Interviewer: The target is universal stress protein: MNPTGPVLVGIDSSENAKSALRWAAGYARHVGVDVEAVIAWDVPATYGYAMVTTPDPPEYEEFAAAALRSTVLEVLGEDAAVVQRTVRGHPAQVLVEATWVASLLVVGSRGHGSWGAALLGSVSQHCVQQAHCPVVVIPHGVTA

The starting nanobody, numbered sequentially along its chain, is: EVQLVESGGGLVQAGGSLRLSCVASGITISNSILAWYRQPPGNERDWVATILGERTAYADSVKGRFTVSRDNAKNTLYLQMNSLEPEDTATYYCWDTYDRIWGQGTLVTVSS

Backbone model:
């Protein structure tokens, strides 16, 4: 853990992640630390011969960067003082490892594609159990 | 195929310095979370340092003495180790969060 490090926010284009970003930005401004928004990206696994039109890794990063930029713009507007990071890897592993350099991790309770009666999606559950700094979980369905 | 190759280890007197390198292939380190770990003889691997972008963090036992850095153009992670102590004797490994793989390690021996 880095007590003077940034507040990290996990982003996956979900409405829950937008609520997490909004909360994190308000908190970070109040306590006077930086905010860093992190999106994890990866290339799909190839099964057999079929990946004829799959974008190259730099294109996947660009897609993730665009999604992150759009989310930050939508939630916080232009000129928001938020560092935007694209990190290659599985979302849960990326966020957990990033907590070594952070003072706080903020995530939604559920991520992209998650739905159902479960209290936490797999990514948020992994972060709560394995993070190297405190974790704030923003509940699904909470709006600002 | 992702590979991590550590180098720069050796025998050094207490108080001395070494710079370790980890050359990565198959990944681009600028968009990865990378770390150094070490395994003292007969013990478990211990976390030493992590780097994400310009952010770094260090284990308490090495703060102020060790510096992690990277050169994106050379796809290389570094660990500058100063004021070495006999307790720093270990095999040092770099680690990549994406593939969860280790390099082969490089041995550092600090003599008193």

Designer: Every structure here, and every gain, loss or tie, is computed rather than measured.

Interviewer: The first trial is L52M+G53K+T97Q. Binder L52 rests on target R85, A98 and V101, G53 grazes R85, and T97 meets Q93 and E97. Is the variant predicted to bind worse than our starting baseline?

Designer: Yes, far worse, so the baseline stands. No reliable pose emerges, and the blame can't be divided among the three mutations.

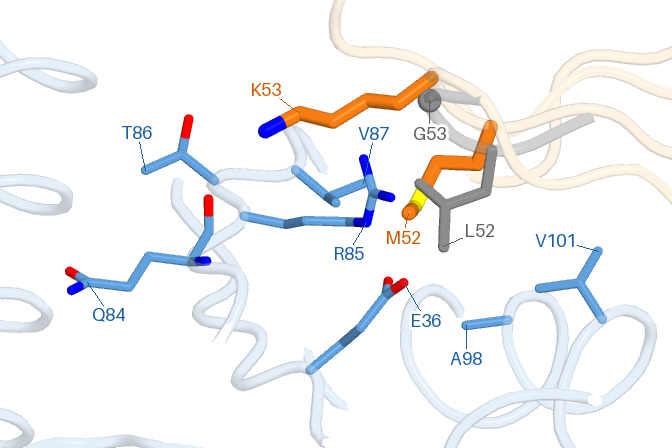
L52M and G53K overlaid on the earlier pose, with old side chains gray, new ones orange, and target residues including R85, A98 and V101 blue. Only one of the repeated predictions is pictured each time, with dashes for its possible hydrogen bonds; the text goes by what most predictions agree on, which may be fewer bonds.

Interviewer: Binder Y98, in CDR3, hydrogen-bonds to target D42 and R88 and touches G89. Does Y98F favour binding or disfavour it?

Designer: The prediction disfavours it, so tyrosine stays. The new pose is uncertain, but a ring stripped of its hydroxyl may suit these charged neighbours poorly.

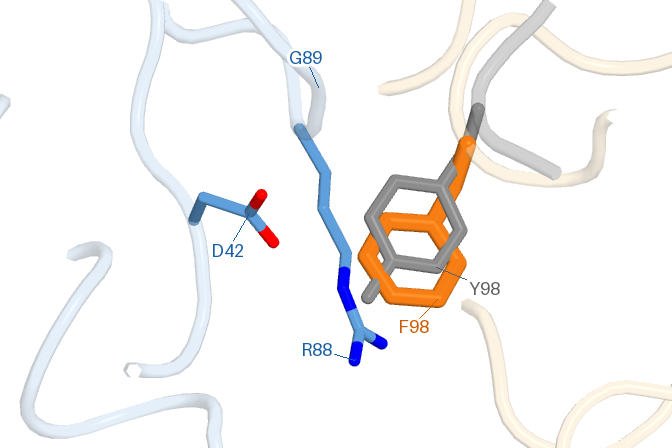
Y98F beside target D42, R88 and G89.

Interviewer: Binder A57, in CDR2, sits against target V101. Does A57G leave affinity intact?

Designer: Predicted affinity actually rises sharply, making this the baseline. Glycine only brushes target W100 and V101. Binder T50 gains contact with V101, and the T56 backbone hydrogen-bonds to target N2, although L52 loses target A98. Removing the methyl probably lets this stretch settle closer.

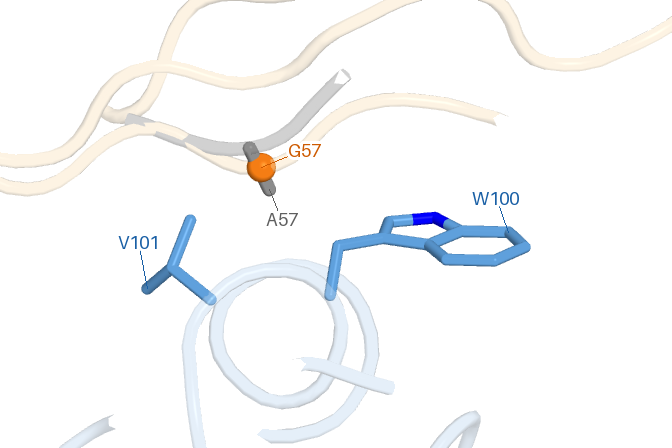
A57G beside target W100 and V101.

Interviewer: Binder T50 now hydrogen-bonds to target E97 and lies against W100 and V101. Should T50N bind worse than the baseline?

Designer: Yes, it's expected to be much worse, and we keep threonine. The variant can't be placed reliably. Asparagine is longer and lacks threonine's methyl, so it may fail to combine hydrogen bonding with snug packing.

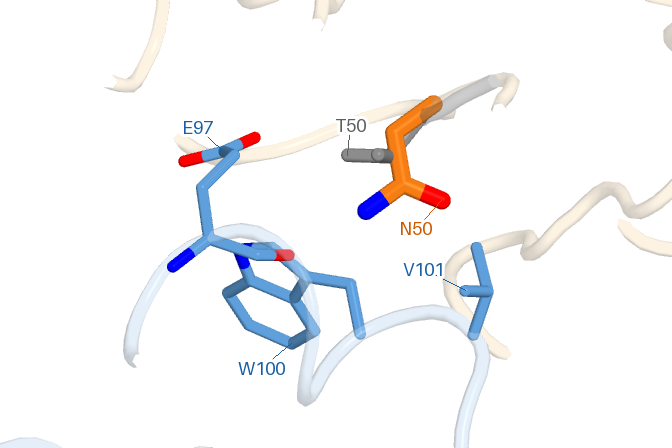
T50N overlaid on the earlier pose, near target E97, W100 and V101.

Interviewer: Binder T97 contacts target E97. Is the T97I variant a worse binder?

Designer: No, it's predicted to be better and becomes the baseline. Isoleucine reaches target Q93 and V94 as well as E97. Covering more of this helix plausibly outweighs two losses: binder N31's backbone bond to target R88, and Y98's packing against target D42.

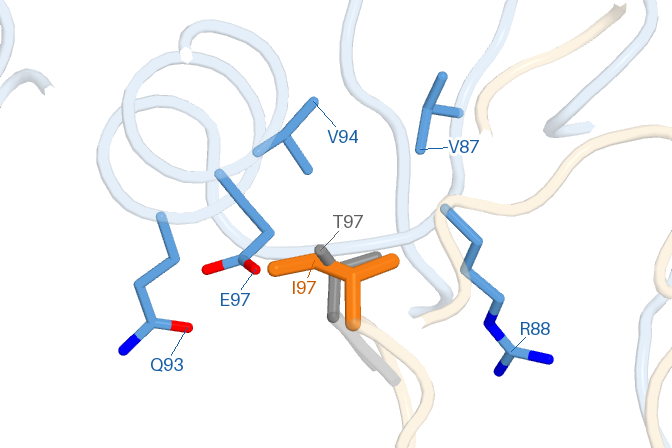
T97I with target Q93, V94 and E97.

Interviewer: Binder L52 currently leans on target R85. Does L52M alone help binding or hinder it?

Designer: Neither, in the prediction, so leucine remains. Methionine adds target A98 and V101, but binder E54 loses its salt bridge to target R85, and these shifts may cancel. That suggests L52M wasn't the main trouble in the first trial, though the baseline has changed.

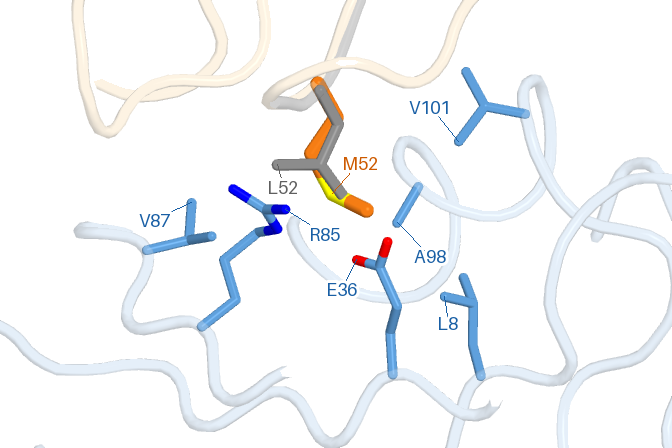
L52M among target R85, A98 and V101.

Interviewer: Binder G53 hardly reaches target R85. Is affinity preserved with G53F?

Designer: No, computed affinity drops, and glycine stays. Phenylalanine lies against target R85, while binder L52 loses its contact there. The ring seems to displace its neighbour instead of adding support.

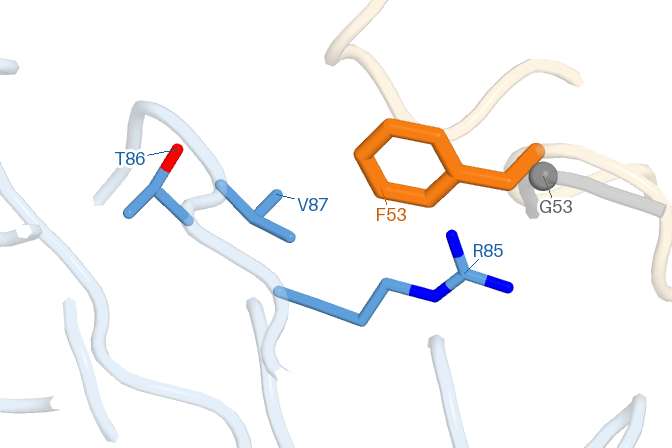
G53F beside target R85, T86 and V87.

Interviewer: Next is N31S+E54D+Y98V. Binder N31 hydrogen-bonds to target E61, E54 pairs with R85, and Y98 bonds to and rests on R88. Should we expect weaker binding?

Designer: No, about the same is predicted, so the baseline holds. Serine makes a backbone bond with target R88, aspartate keeps the R85 salt bridge but approaches the negative E36, and valine touches R88 without a hydrogen bond. Gains may offset losses, but the individual effects are unresolved.

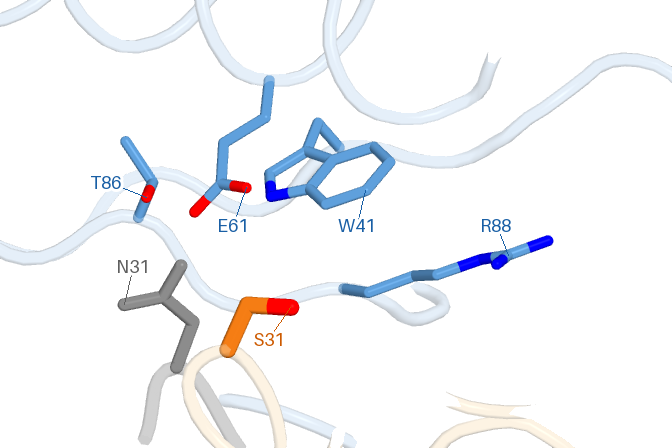
N31S near target W41, E61 and R88.

Interviewer: Y98R alone replaces that same tyrosine against target R88. Does it bind worse than the baseline?

Designer: No, they're modelled as comparable, and tyrosine is retained. Arginine still lies along target R88 and forms a salt bridge with target D56, which may compensate for the lost hydrogen bond and the neighbouring positive charges.

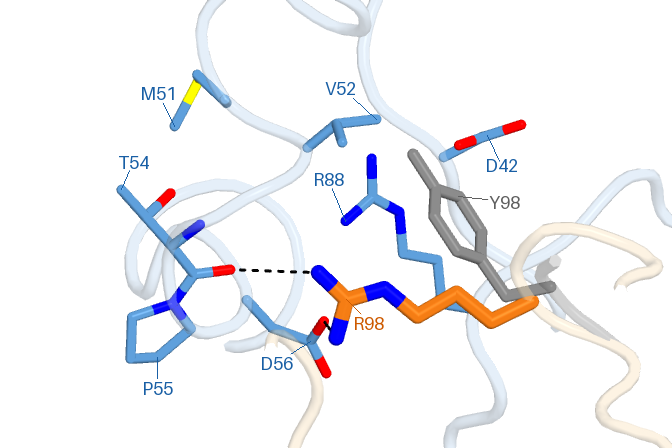
Y98R with target D42, D56 and R88.

Interviewer: Consider I33Y+G57S+Y98H. Binder I33 nestles among target V87, V94, E97 and A98, G57 skims W100 and V101, and Y98 bonds to R88. Does the combination favour binding or disfavour it?

Designer: It strongly disfavours predicted binding and is dropped. There's no dependable pose to inspect. Tyrosine could overcrowd the largely nonpolar patch, or serine could undo glycine's close fit, but no mutation is isolated here.

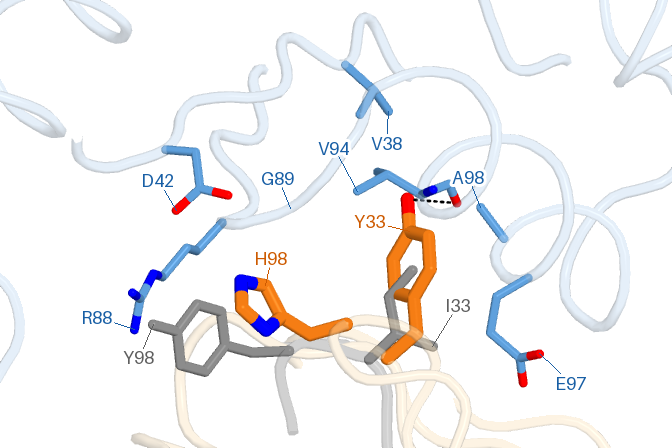
I33Y and Y98H with target D42, R88, V94, E97 and A98.

Interviewer: Binder R55 forms salt bridges with target D34 and E36, touches P6 and V101, and sits near the positive R85. Does R55Y leave affinity intact?

Designer: Yes, predicted affinity is intact, and the baseline doesn't change. Tyrosine covers target P6, D34, E36 and V101 and hydrogen-bonds to D34, while binder E54 loses its bridge to target R85. Apparently, packing and a hydrogen bond can stand in for the charge.

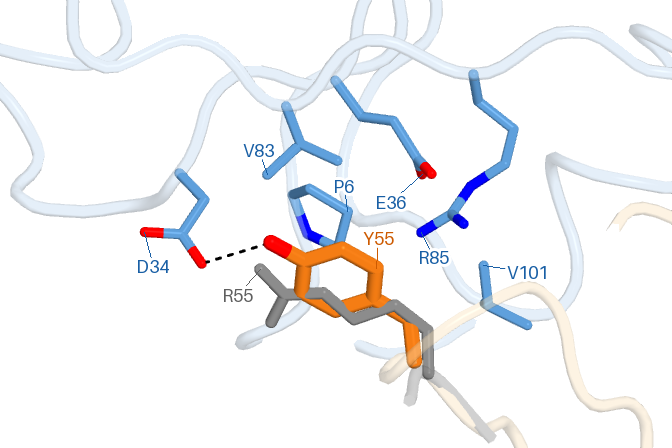
R55Y among target P6, D34, E36 and V101.

Interviewer: Binder G57 makes only glancing contact with target W100 and V101. In deciding what to keep, should we expect G57V to bind worse?

Designer: Yes, far worse by prediction, so we keep glycine. No trustworthy pose results. Since alanine also trails glycine, there's probably very little room for a side chain.

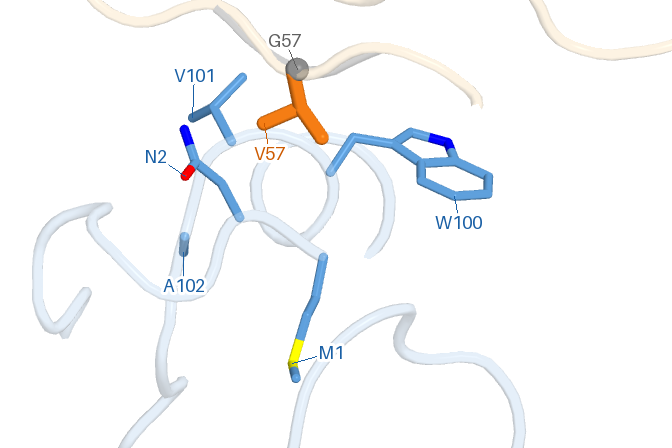
G57V overlaid on the earlier pose, near target N2, W100 and V101.

Interviewer: Now N31W+E54K+R55Y. Binder N31 bonds to target E61, E54 pairs with R85, and R55 pairs with D34 and E36. Is this variant worse at binding?

Designer: No, it's predicted to be better, and all three mutations enter the baseline. Tryptophan lies against target W41, P57, P58 and E61, with a backbone bond to R88. Lysine only grazes target D34, V83 and R85, while tyrosine repeats its earlier contacts and adds V83. Binder L52 regains target A98 and Y98 bonds to target D42, though binder R70 nears the like-charged R85. The tryptophan's aromatic and proline neighbours offer a plausible explanation, but it can't take sole credit. Only R55Y has appeared alone, and that was neutral.

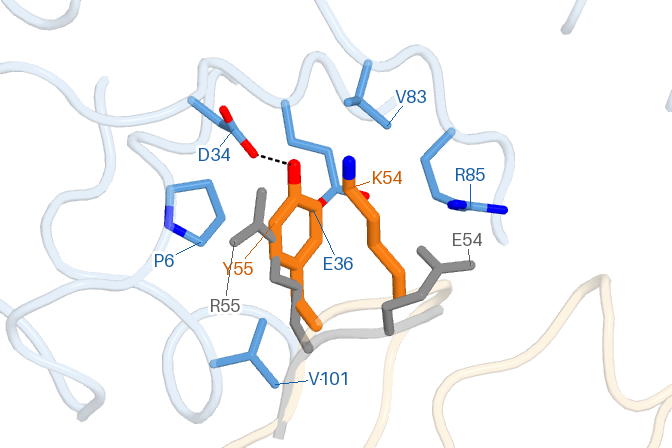
R55Y and E54K with target P6, D34, E36, V83 and R85.

Interviewer: Binder Y55 now spans target P6, D34, E36, V83 and V101, with a hydrogen bond to D34. Does Y55A work for binding or against it?

Designer: Neither, it seems from the prediction, and tyrosine stays. Alanine retains only target P6 and V101. The lost contacts would suggest a penalty, so they may contribute little overall.

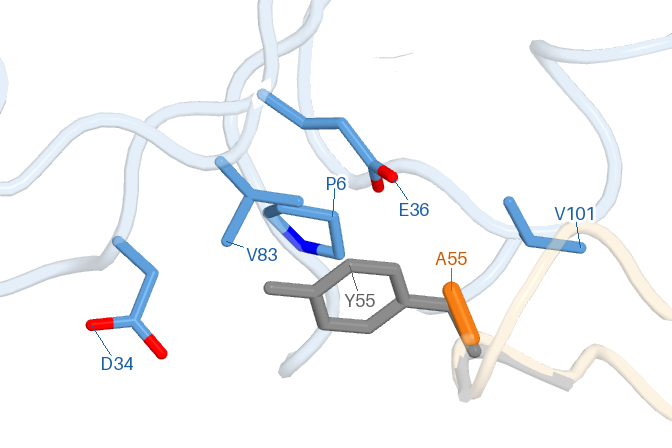
Y55A near target P6, D34, E36, V83 and V101.

Interviewer: Binder G53 still just brushes target R85. Does affinity hold with G53P?

Designer: No, computed affinity falls steeply, so the baseline stands. No convincing pose appears. Proline may restrict the CDR2 turn, and with phenylalanine also losing, I infer a need for something small and flexible.

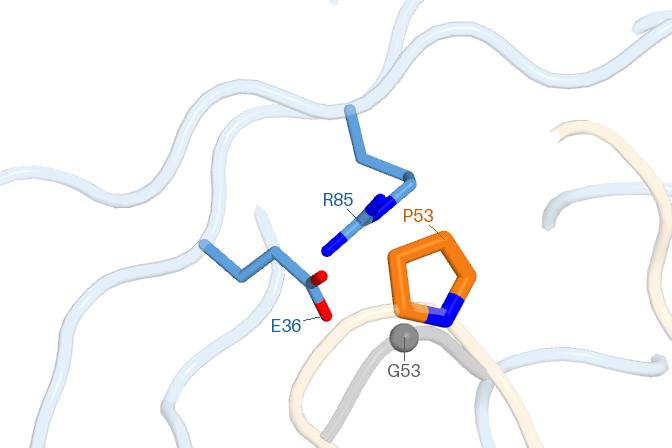
G53P overlaid on the earlier pose, beside target E36 and R85.

Interviewer: Binder Y98 touches and hydrogen-bonds to both target D42 and R88. Should Y98D bind worse than the baseline?

Designer: Yes, it's predicted to be worse, so we keep tyrosine. Aspartate forms a salt bridge with target R88 but sits near D42. Repulsion there, along with the lost ring, probably outweighs the new pairing.

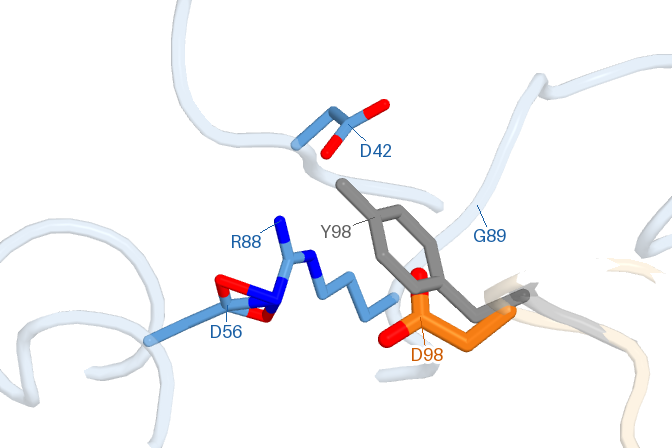
Y98D with target D42, D56, R88 and G89.

Interviewer: Which design is best overall?

Designer: The one carrying N31W+E54K+R55Y+A57G+T97I. It's predicted to bind far better than the start, with a confidently modelled interface. Its sequence is: EVQLVESGGGLVQAGGSLRLSCVASGITISWSILAWYRQPPGNERDWVATILGKYTGYADSVKGRFTVSRDNAKNTLYLQMNSLEPEDTATYYCWDIYDRIWGQGTLVTVSS

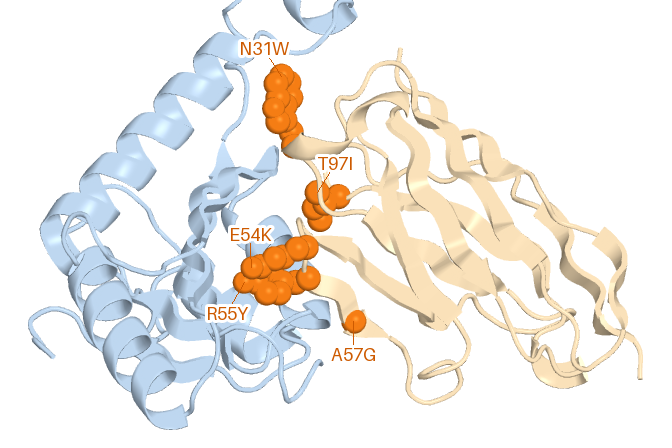
The final complex, with the target pale blue, the binder pale orange, and side chains that differ from the start as orange spheres.

Interviewer: What does this target want from a binder?

Designer: The predictions favour close, largely nonpolar packing along the target's helical stretch from Q93 to V101, supplied by binder I33, W47, T50, L52, W95 and I97. The clearest individual gains come from glycine at 57 and isoleucine at 97. Around that core, binder W31 covers target W41 and nearby prolines, though its support comes only from a combination, and Y98 bonds to target D42 and R88.

Binder position 55 accepts arginine, tyrosine or alanine, 52 accepts methionine, and the salt bridge from 54 appears dispensable. At 98, arginine is tolerated, as is valine in combination, but phenylalanine and aspartate are disfavoured. Above all, the predictions favour avoiding bulk at 57, a large or rigid residue at 53, and asparagine in place of threonine at 50.